Designing a minibinder against a putative Se/S carrier protein

The target is a putative Se/S carrier protein-like domain-containing protein from a Clostridiales bacterium, possibly just one domain of it.

Target sequence: MENIIAVFNNRSHTMQFASYLKRMGVRCKTINTPRELSVSCGISAIFPYANLKQAKFILDRYRFSSFVKFYLIYTNGVFKKYQPL

Starting binder, 94 residues: DAIDELSREVQALAQALDEHGLPTEAVLLVGDDGRSARVVLYVYDVRDTRAYLDRELARLPVELVRDPDGEEVIIVKASGPYKIRIRYDPRLDQ

Predicted structure:
């Protein structure tokens, strides 16, 4: 239910980040960046909240210059909430 | 906090619109300070149900502001730090 979106301003960085998370065994995929988040890159990585530590490790190790922000996503039917982390 | 109250109000609105047959999606974006928020409400296929939408929006303590381009209705909450933007997509009208 609770997932994290990692937002980047560079498509290649999103794909690399998602790939590294997958190699660590995290269920990560890419999605179209929600339009409400107002960024130039249209692709983001989504993964479970439980794996936030692994995601932070990847950011520390590979230093993606285009990283913008993590958002916590809550969804209930037709309602969605995005909370910056 | 006021964001929790706003969240409940927006969710209730989205559910009411959906139950009235307006295909709806509501998005609440919490600001970086954790004390502000924006709301985007997507309402589809409003032709026969526009009057109902207008009545439900009028019940909120907000002021309706229509986007000049006609793609969205922007609601500015009349009291408090929150601005509510409603997105109306006319391309979903048939």
């Amino acid at each position: 239910m609770e997932n994290i979106i990692a937002v980047f301003n560079n498509r290649s960085h999103t794909m690399q980040f998602a790939s590294y998370l997958k190699r660590m065994g995290v269920r990560c995929k890419t999605i179209n960046t929600p339009r409400e988040l107002s960024v130039s890159c249209g692709i983001s990585a989504i993964f479970p909240y439980a794996n936030l530590k692994q995601a932070k490790f990847i950011l520390d190790r590979y230093r993606f210059s285009s990283f913008v922000k993590f958002y916590l996503i809550y969804t209930n039917g037709v309602f969605k909430k995005y909370q910056p982390l | 906090d006021a964001i929790d109250e706003l969240s409940r109000e927006v969710q209730a609105l989205a559910q009411a619109l959906d139950e009235h047959g307006l295909p709806t999606e509501a998005v609440l974006l919490v600001g970086d300070d954790g004390r502000s928020a924006r709301v985007v409400l997507y309402v589809y296929d409003v032709r026969d149900t526009r009057a109902y939408l207008d009545r439900e929006l009028a019940r909120l303590p907000v002021e309706l502001v229509r986007d000049p381009d006609g793609e969205e209705v922007i609601i500015v909450k009349a009291s408090g730090p929150y601005k509510i933007r409603i997105r109306y997509d006319p391309r979903l009208d048939q």

All structures and binding effects here come from computation, and none has been measured.

The binder's first strand lies alongside a target strand, with Ala26, Leu28 and Val30 making backbone hydrogen bonds to target Val78, Lys80 and Tyr82. Binder Leu28, together with Val10 and Gln11 in the first helix, rests against target Phe79. Binder Val27 and Leu29, along with Tyr42 in the second strand, face a target helix containing Arg35, Glu36 and Leu37. In a loop, binder Asp32 forms a salt bridge with target Lys69. All mutations are in the binder.

Are Q11N, A26L, L28W and Y42A together expected to enhance or reduce affinity?

Prediction: They are expected to reduce it greatly, so the starting design stays. No reliable bound arrangement emerges. Larger side chains at 26 and 28 may crowd the strand pairing around target Phe79, while alanine cannot supply Tyr42's hydrogen bond to target Glu36. These effects cannot be separated.

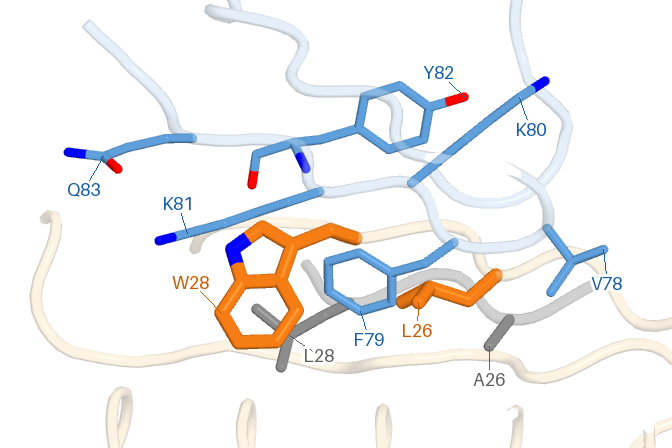
L28W and A26L are overlaid on the earlier pose beside target Val78 to Gln83, with old side chains gray, new ones orange and target residues blue. Dashes in these pictures mark polar contacts in a single prediction; the text goes by what most predictions agree on, which may be fewer bonds.

Does the variant with R38L, Y44R, A58P and R91E gain or lose affinity?

Prediction: It gains modelled affinity and becomes the best design so far, with all four mutations carried forward. In the second strand, Leu38 gives up arginine's hydrogen bond to the backbone of target Glu36. Loop positions 44 and 58 make no lasting contact, and Glu91 only grazes target Arg35. Elsewhere, binder Asp89 gains a salt bridge to Arg35, Gln11 hydrogen-bonds to target Asn76, and Leu29 shifts from target Tyr82 to Tyr71. Removing positive charge near Arg35 plausibly helps, though no single mutation can be credited.

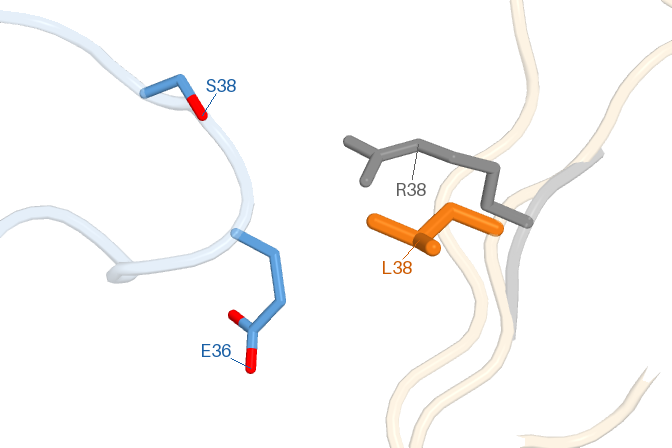
R38L is shown with target Glu36 and Ser38.

With A26W and Y42D, does the binder hold the target as well as before?

Prediction: No, its predicted hold is far weaker, and the variant is dropped. It cannot be placed with confidence. Ala26 sits against target Phe79, where tryptophan may not fit, and Asp42 would replace a hydrogen-bonding ring with a negative charge near target Glu36.

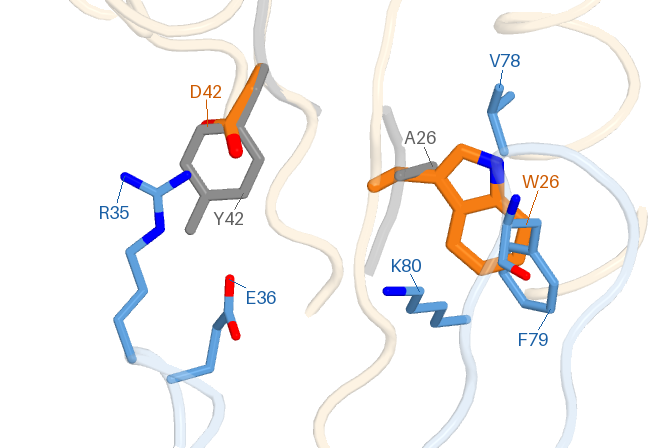
A26W and Y42D are overlaid on the earlier pose with target Arg35, Glu36 and Val78 to Lys80.

Should E25V, A26W, Y42T and D89W raise or lower affinity?

Prediction: They are expected to lower it sharply and are not kept. With no dependable complex, only the old contacts offer clues. Asp89's salt bridge to target Arg35 becomes impossible, Tyr42's ring is gone, and position 26 again puts bulk at the paired strands.

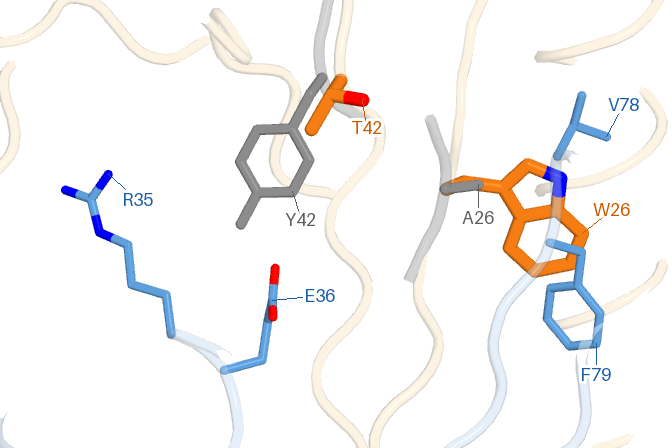
A26W and Y42T appear with target Arg35, Glu36, Val78 and Phe79.

Do S7V and V30P bring a gain or a loss over the best design so far?

Prediction: They bring a large computed loss and are set aside. In the helix, Val7 gains contact with target Phe79. Pro30 still touches target Lys81 and Gln83 but loses valine's backbone hydrogen bonding to target Tyr82. Proline has no amide hydrogen to donate, which probably weakens the strand pairing.

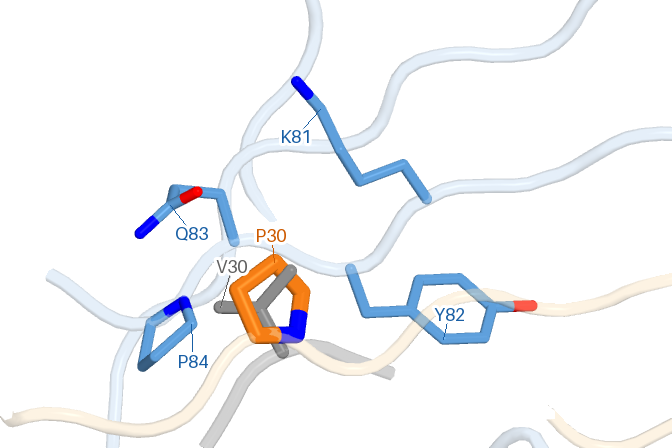
V30P is shown beside target Lys81 to Pro84.

Does the variant with L28R and L29V hold on as well as the best design so far?

Prediction: No, it is predicted to hold far less well and is discarded. Arg28 keeps leucine's backbone bonds and packing partners, but brings a positive charge close to target Lys81, where repulsion is likely. The shorter Val29 touches target Tyr82 instead of Tyr71, and binder Ala26 loses its backbone bond to target Val78.

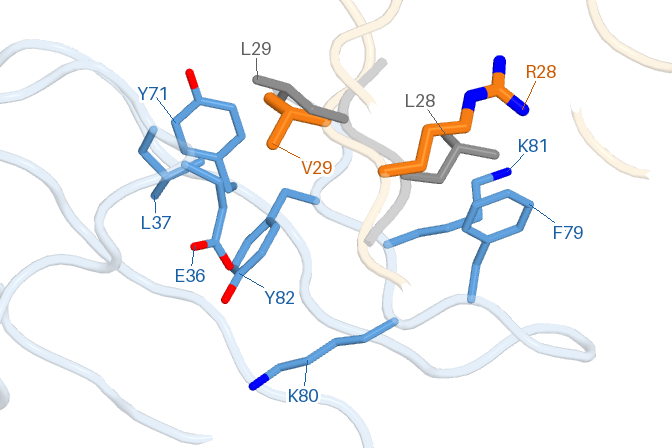
L28R and L29V appear with target Glu36, Leu37, Tyr71 and Phe79 to Tyr82.

Are A26V and D32V expected to strengthen or weaken binding?

Prediction: They are expected to weaken it greatly, and neither is retained. The binder finds no convincing position. Val32 cannot replace aspartate's salt bridge to target Lys69, and branched Val26 may fit poorly where alanine meets target Phe79.

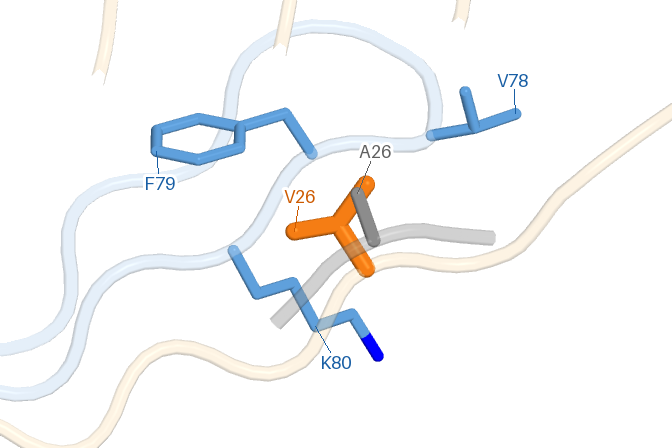
A26V is overlaid on the earlier pose beside target Val78, Phe79 and Lys80.

Is affinity gained or lost with V27Y, L29D, Y42W and D89Y?

Prediction: Much of the modelled affinity is lost, so the variant is dropped. Its placement is uncertain. Asp29 would put a charge where leucine lies against target Glu36, Leu37 and Tyr71. Larger rings at 27 and 42 may crowd the target helix, and Tyr89 cannot form a salt bridge with target Arg35.

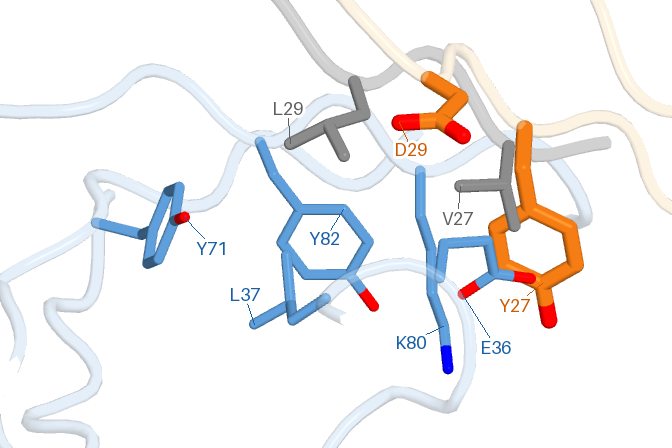
V27Y and L29D are overlaid on the earlier pose with target Glu36, Leu37, Tyr71, Lys80 and Tyr82.

After D4E, L28Q, Y42F and D89E, is the target held as firmly?

Prediction: No, the computed hold is much weaker, and nothing is carried forward. No trustworthy pose results. Gln28 would make the contact with target Phe79 more polar, Phe42 lacks the hydroxyl for bonding to target Glu36, and the longer Glu89 may miss target Arg35.

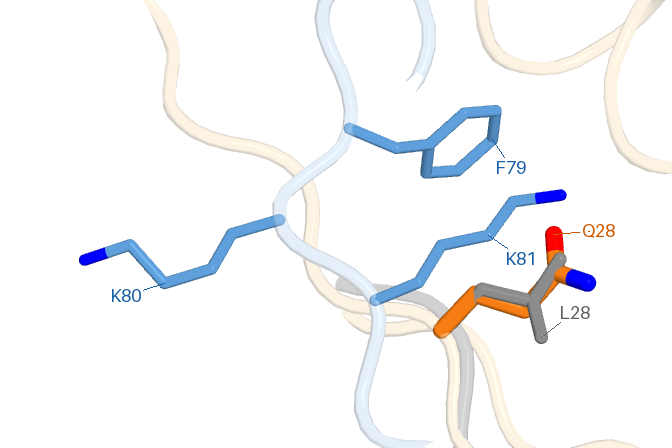
L28Q is shown with target Phe79, Lys80 and Lys81.

Should L28M and G31V enhance or reduce affinity?

Prediction: They are expected to reduce it substantially and are not kept. The bound arrangement is unresolved, and the old contacts give no clear cause. Flexible methionine may fit target Phe79 less neatly than leucine, or the loop near target Pro84 may need glycine's backbone freedom.

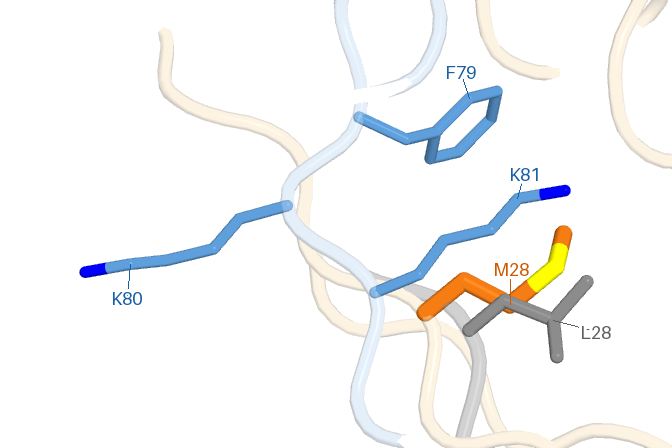
L28M appears beside target Phe79, Lys80 and Lys81.

Does the variant with L29A, V30P, Y42F and D89S gain or lose affinity?

Prediction: It suffers a large predicted loss and is set aside. There is no reliable pose, but each mutation removes something: leucine's reach to target Leu37 and Tyr71, the backbone amide hydrogen facing target Tyr82, the hydroxyl near target Glu36, and the charge paired with target Arg35.

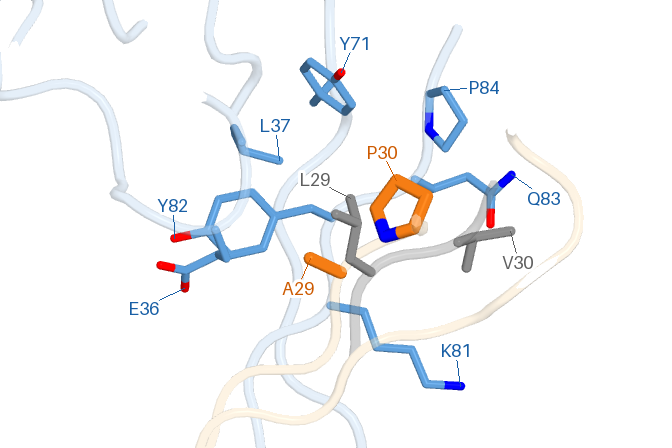
L29A and V30P are shown with target Glu36, Leu37, Tyr71 and Lys81 to Pro84.

With I3D, E9S, Q11L and L29N, does the binder hold on as well as before?

Prediction: No, it is modelled to hold far less well, and the variant is dropped. Helix positions 3 and 9 have little or no target contact either way. Leu11 loses glutamine's hydrogen bond to target Asn76 and only brushes Phe79. Asn29 bonds to the backbone of target Glu36 and meets Tyr82, but leaves Leu37 and Tyr71. The new polar contact apparently cannot make up for these losses.

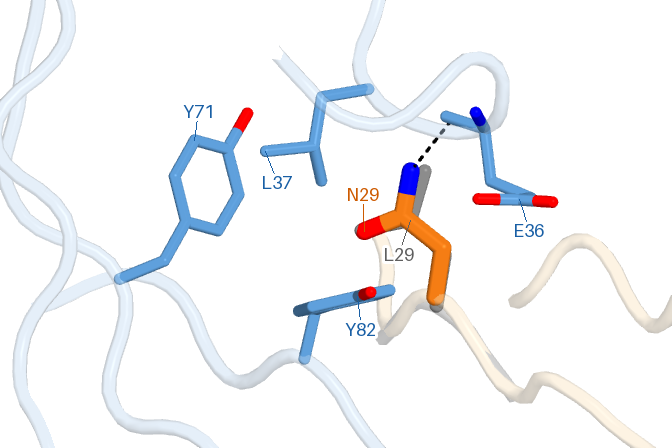
L29N appears with target Glu36, Leu37, Tyr71 and Tyr82.

Are I3V, V10I, A26T and Y42F expected to raise or lower affinity?

Prediction: They are expected to lower it greatly and are discarded. Val3 stays peripheral, and Ile10 still meets target Phe79. Thr26 keeps its backbone bonds but no longer rests on that ring. Phe42 stays against target Arg35 and Glu36 without tyrosine's hydrogen bond, and binder Asp89 loses its salt bridge. Several modest losses may add up.

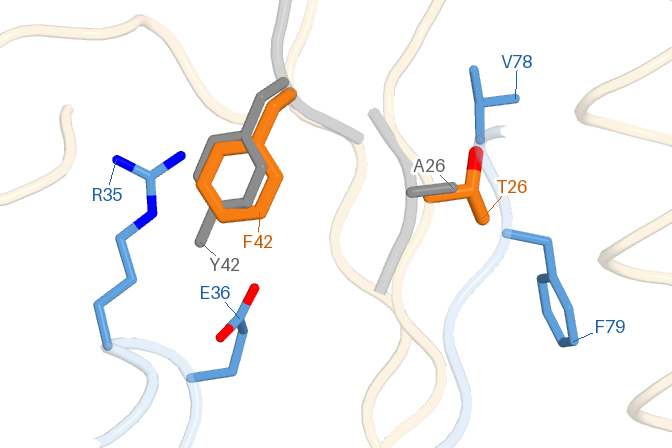
A26T and Y42F are shown with target Arg35, Glu36, Val78 and Phe79.

Do P23I and P90E bring a gain or a loss in affinity?

Prediction: They bring a computed gain, and both are carried forward in the new best design so far. Neither loop proline had a steady target contact, whereas Ile23 lightly touches target Val78 and Glu90 grazes target Arg35. Binder Glu25 gains a salt bridge to target Lys80, and Glu91 settles against Arg35. The benefit may be indirect, with altered loops helping nearby acidic residues reach their partners.

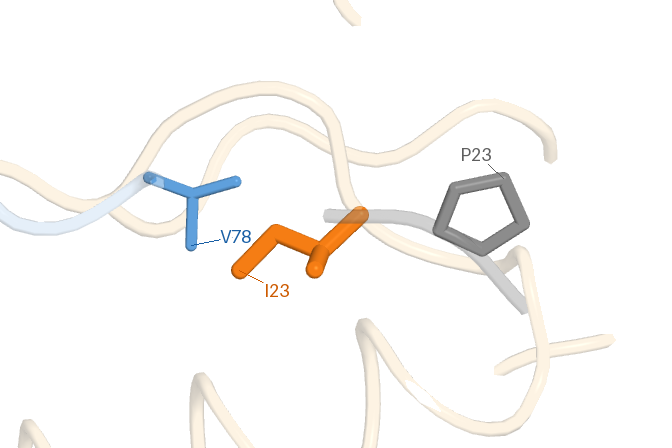
P23I is shown beside target Val78.

Does the variant with Q11E, L28Y, D32S and Y42V hold the target as well as the best design so far?

Prediction: Yes, its predicted hold is about the same, though it is not adopted. Tyr28 preserves leucine's packing and backbone bonds, Glu11 adds a hydrogen bond and packing with target Tyr74, and Ser32 trades the salt bridge to target Lys69 for a hydrogen bond. Val42 loses touch with the target helix. Gains elsewhere may offset that loss, and Tyr42 is evidently replaceable in this combination.

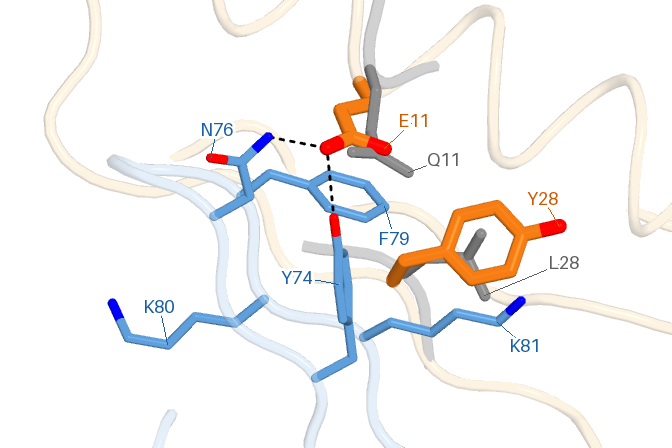
L28Y and Q11E appear with target Tyr74, Asn76 and Phe79 to Lys81.

Should D18V, L28Q, Y42F and D89E strengthen or weaken binding?

Prediction: They are expected to weaken it sharply and are not kept. Helix residue Val18 packs more closely with target Val78, and Gln28 keeps leucine's partners, although it is more polar. Phe42, however, only skims target Arg35 and Glu36, and Glu89 loses the salt bridge to Arg35. Keeping a charge does not guarantee keeping its interaction.

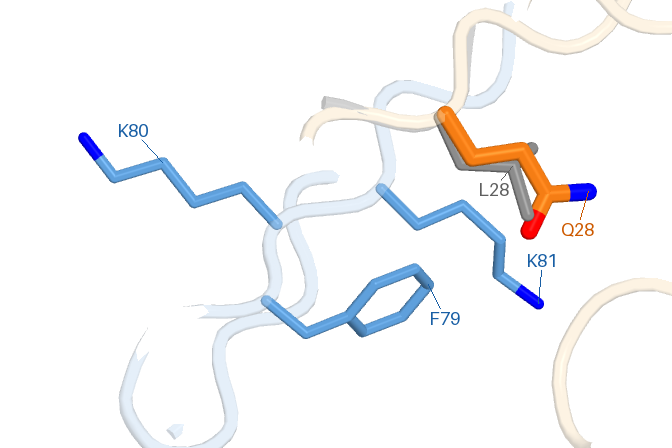
L28Q is shown beside target Phe79, Lys80 and Lys81.

Is affinity gained or lost with E25L and L29Y?

Prediction: Neither; modelled affinity is roughly conserved, and the best design so far stays. Leu25 gives up salt bridges to target Arg35 and Lys80. Tyr29 leaves target Tyr71 but lies against Pro34, Glu36, Leu37 and Tyr82, and hydrogen-bonds to Glu36. This broader contact may balance the lost charge pairing.

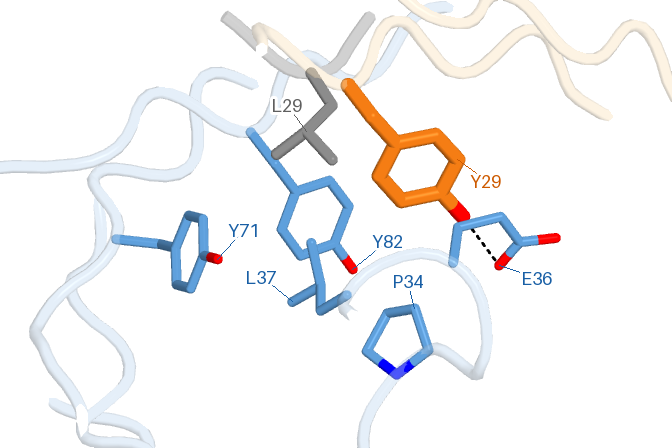
L29Y appears with target Pro34, Glu36, Leu37, Tyr71 and Tyr82.

After A14G and Y42Q, does the binder hold on as well as before?

Prediction: No, it is predicted to hold less well, and the variant is dropped. Gln42 keeps none of tyrosine's contacts with target Arg35 and Glu36, and binder Glu25 loses its salt bridge to Arg35. Position 14 grazes target Val78 either way, but glycine may also loosen the binder's helix.

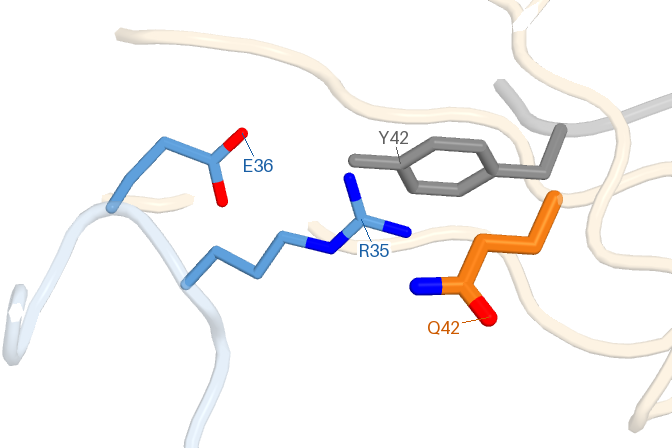
Y42Q is shown with target Arg35 and Glu36.

The best design overall carries P23I, R38L, Y44R, A58P, P90E and R91E. It is predicted to bind far better than the start, with a confidently modelled interface.

Final sequence: DAIDELSREVQALAQALDEHGLITEAVLLVGDDGRSALVVLYVRDVRDTRAYLDRELPRLPVELVRDPDGEEVIIVKASGPYKIRIRYDEELDQ

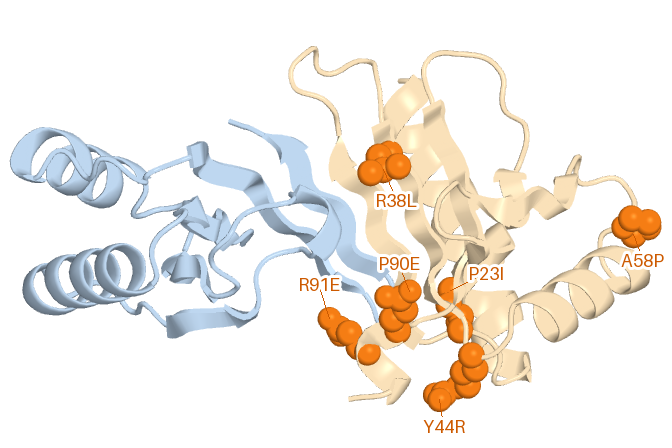
The whole final complex shows the target in pale blue and the binder in pale orange, with side chains that differ from the start as orange spheres.

The predictions favor a binder whose positions 26, 28 and 30 pair by backbone with the target strand from Val78 to Tyr82. They favor small alanine at 26, valine at 30, and leucine at 28 and 29, against target Phe79 and Leu37 respectively. Tyrosine is tolerated at either leucine position in the combinations tried. In the helix, hydrophobic Val10 covers target Phe79, and a hydrogen-bonding residue at 11 reaches target Asn76. Tyr42 suits target Glu36, although one combination does without it.

Around this core, the predictions favor acidic side chains facing the target's positive charges: Asp89 and Glu91 at Arg35, Glu25 at Arg35 and Lys80, Asp32 at Lys69, and Asp4 at Lys81. Because every variant combines mutations, these preferences remain inferences. The choices to avoid appear to be larger residues at 26, proline at 30, arginine or glutamine at 28, shorter or strongly polar residues at 29, and replacements of Tyr42 and Asp89 together.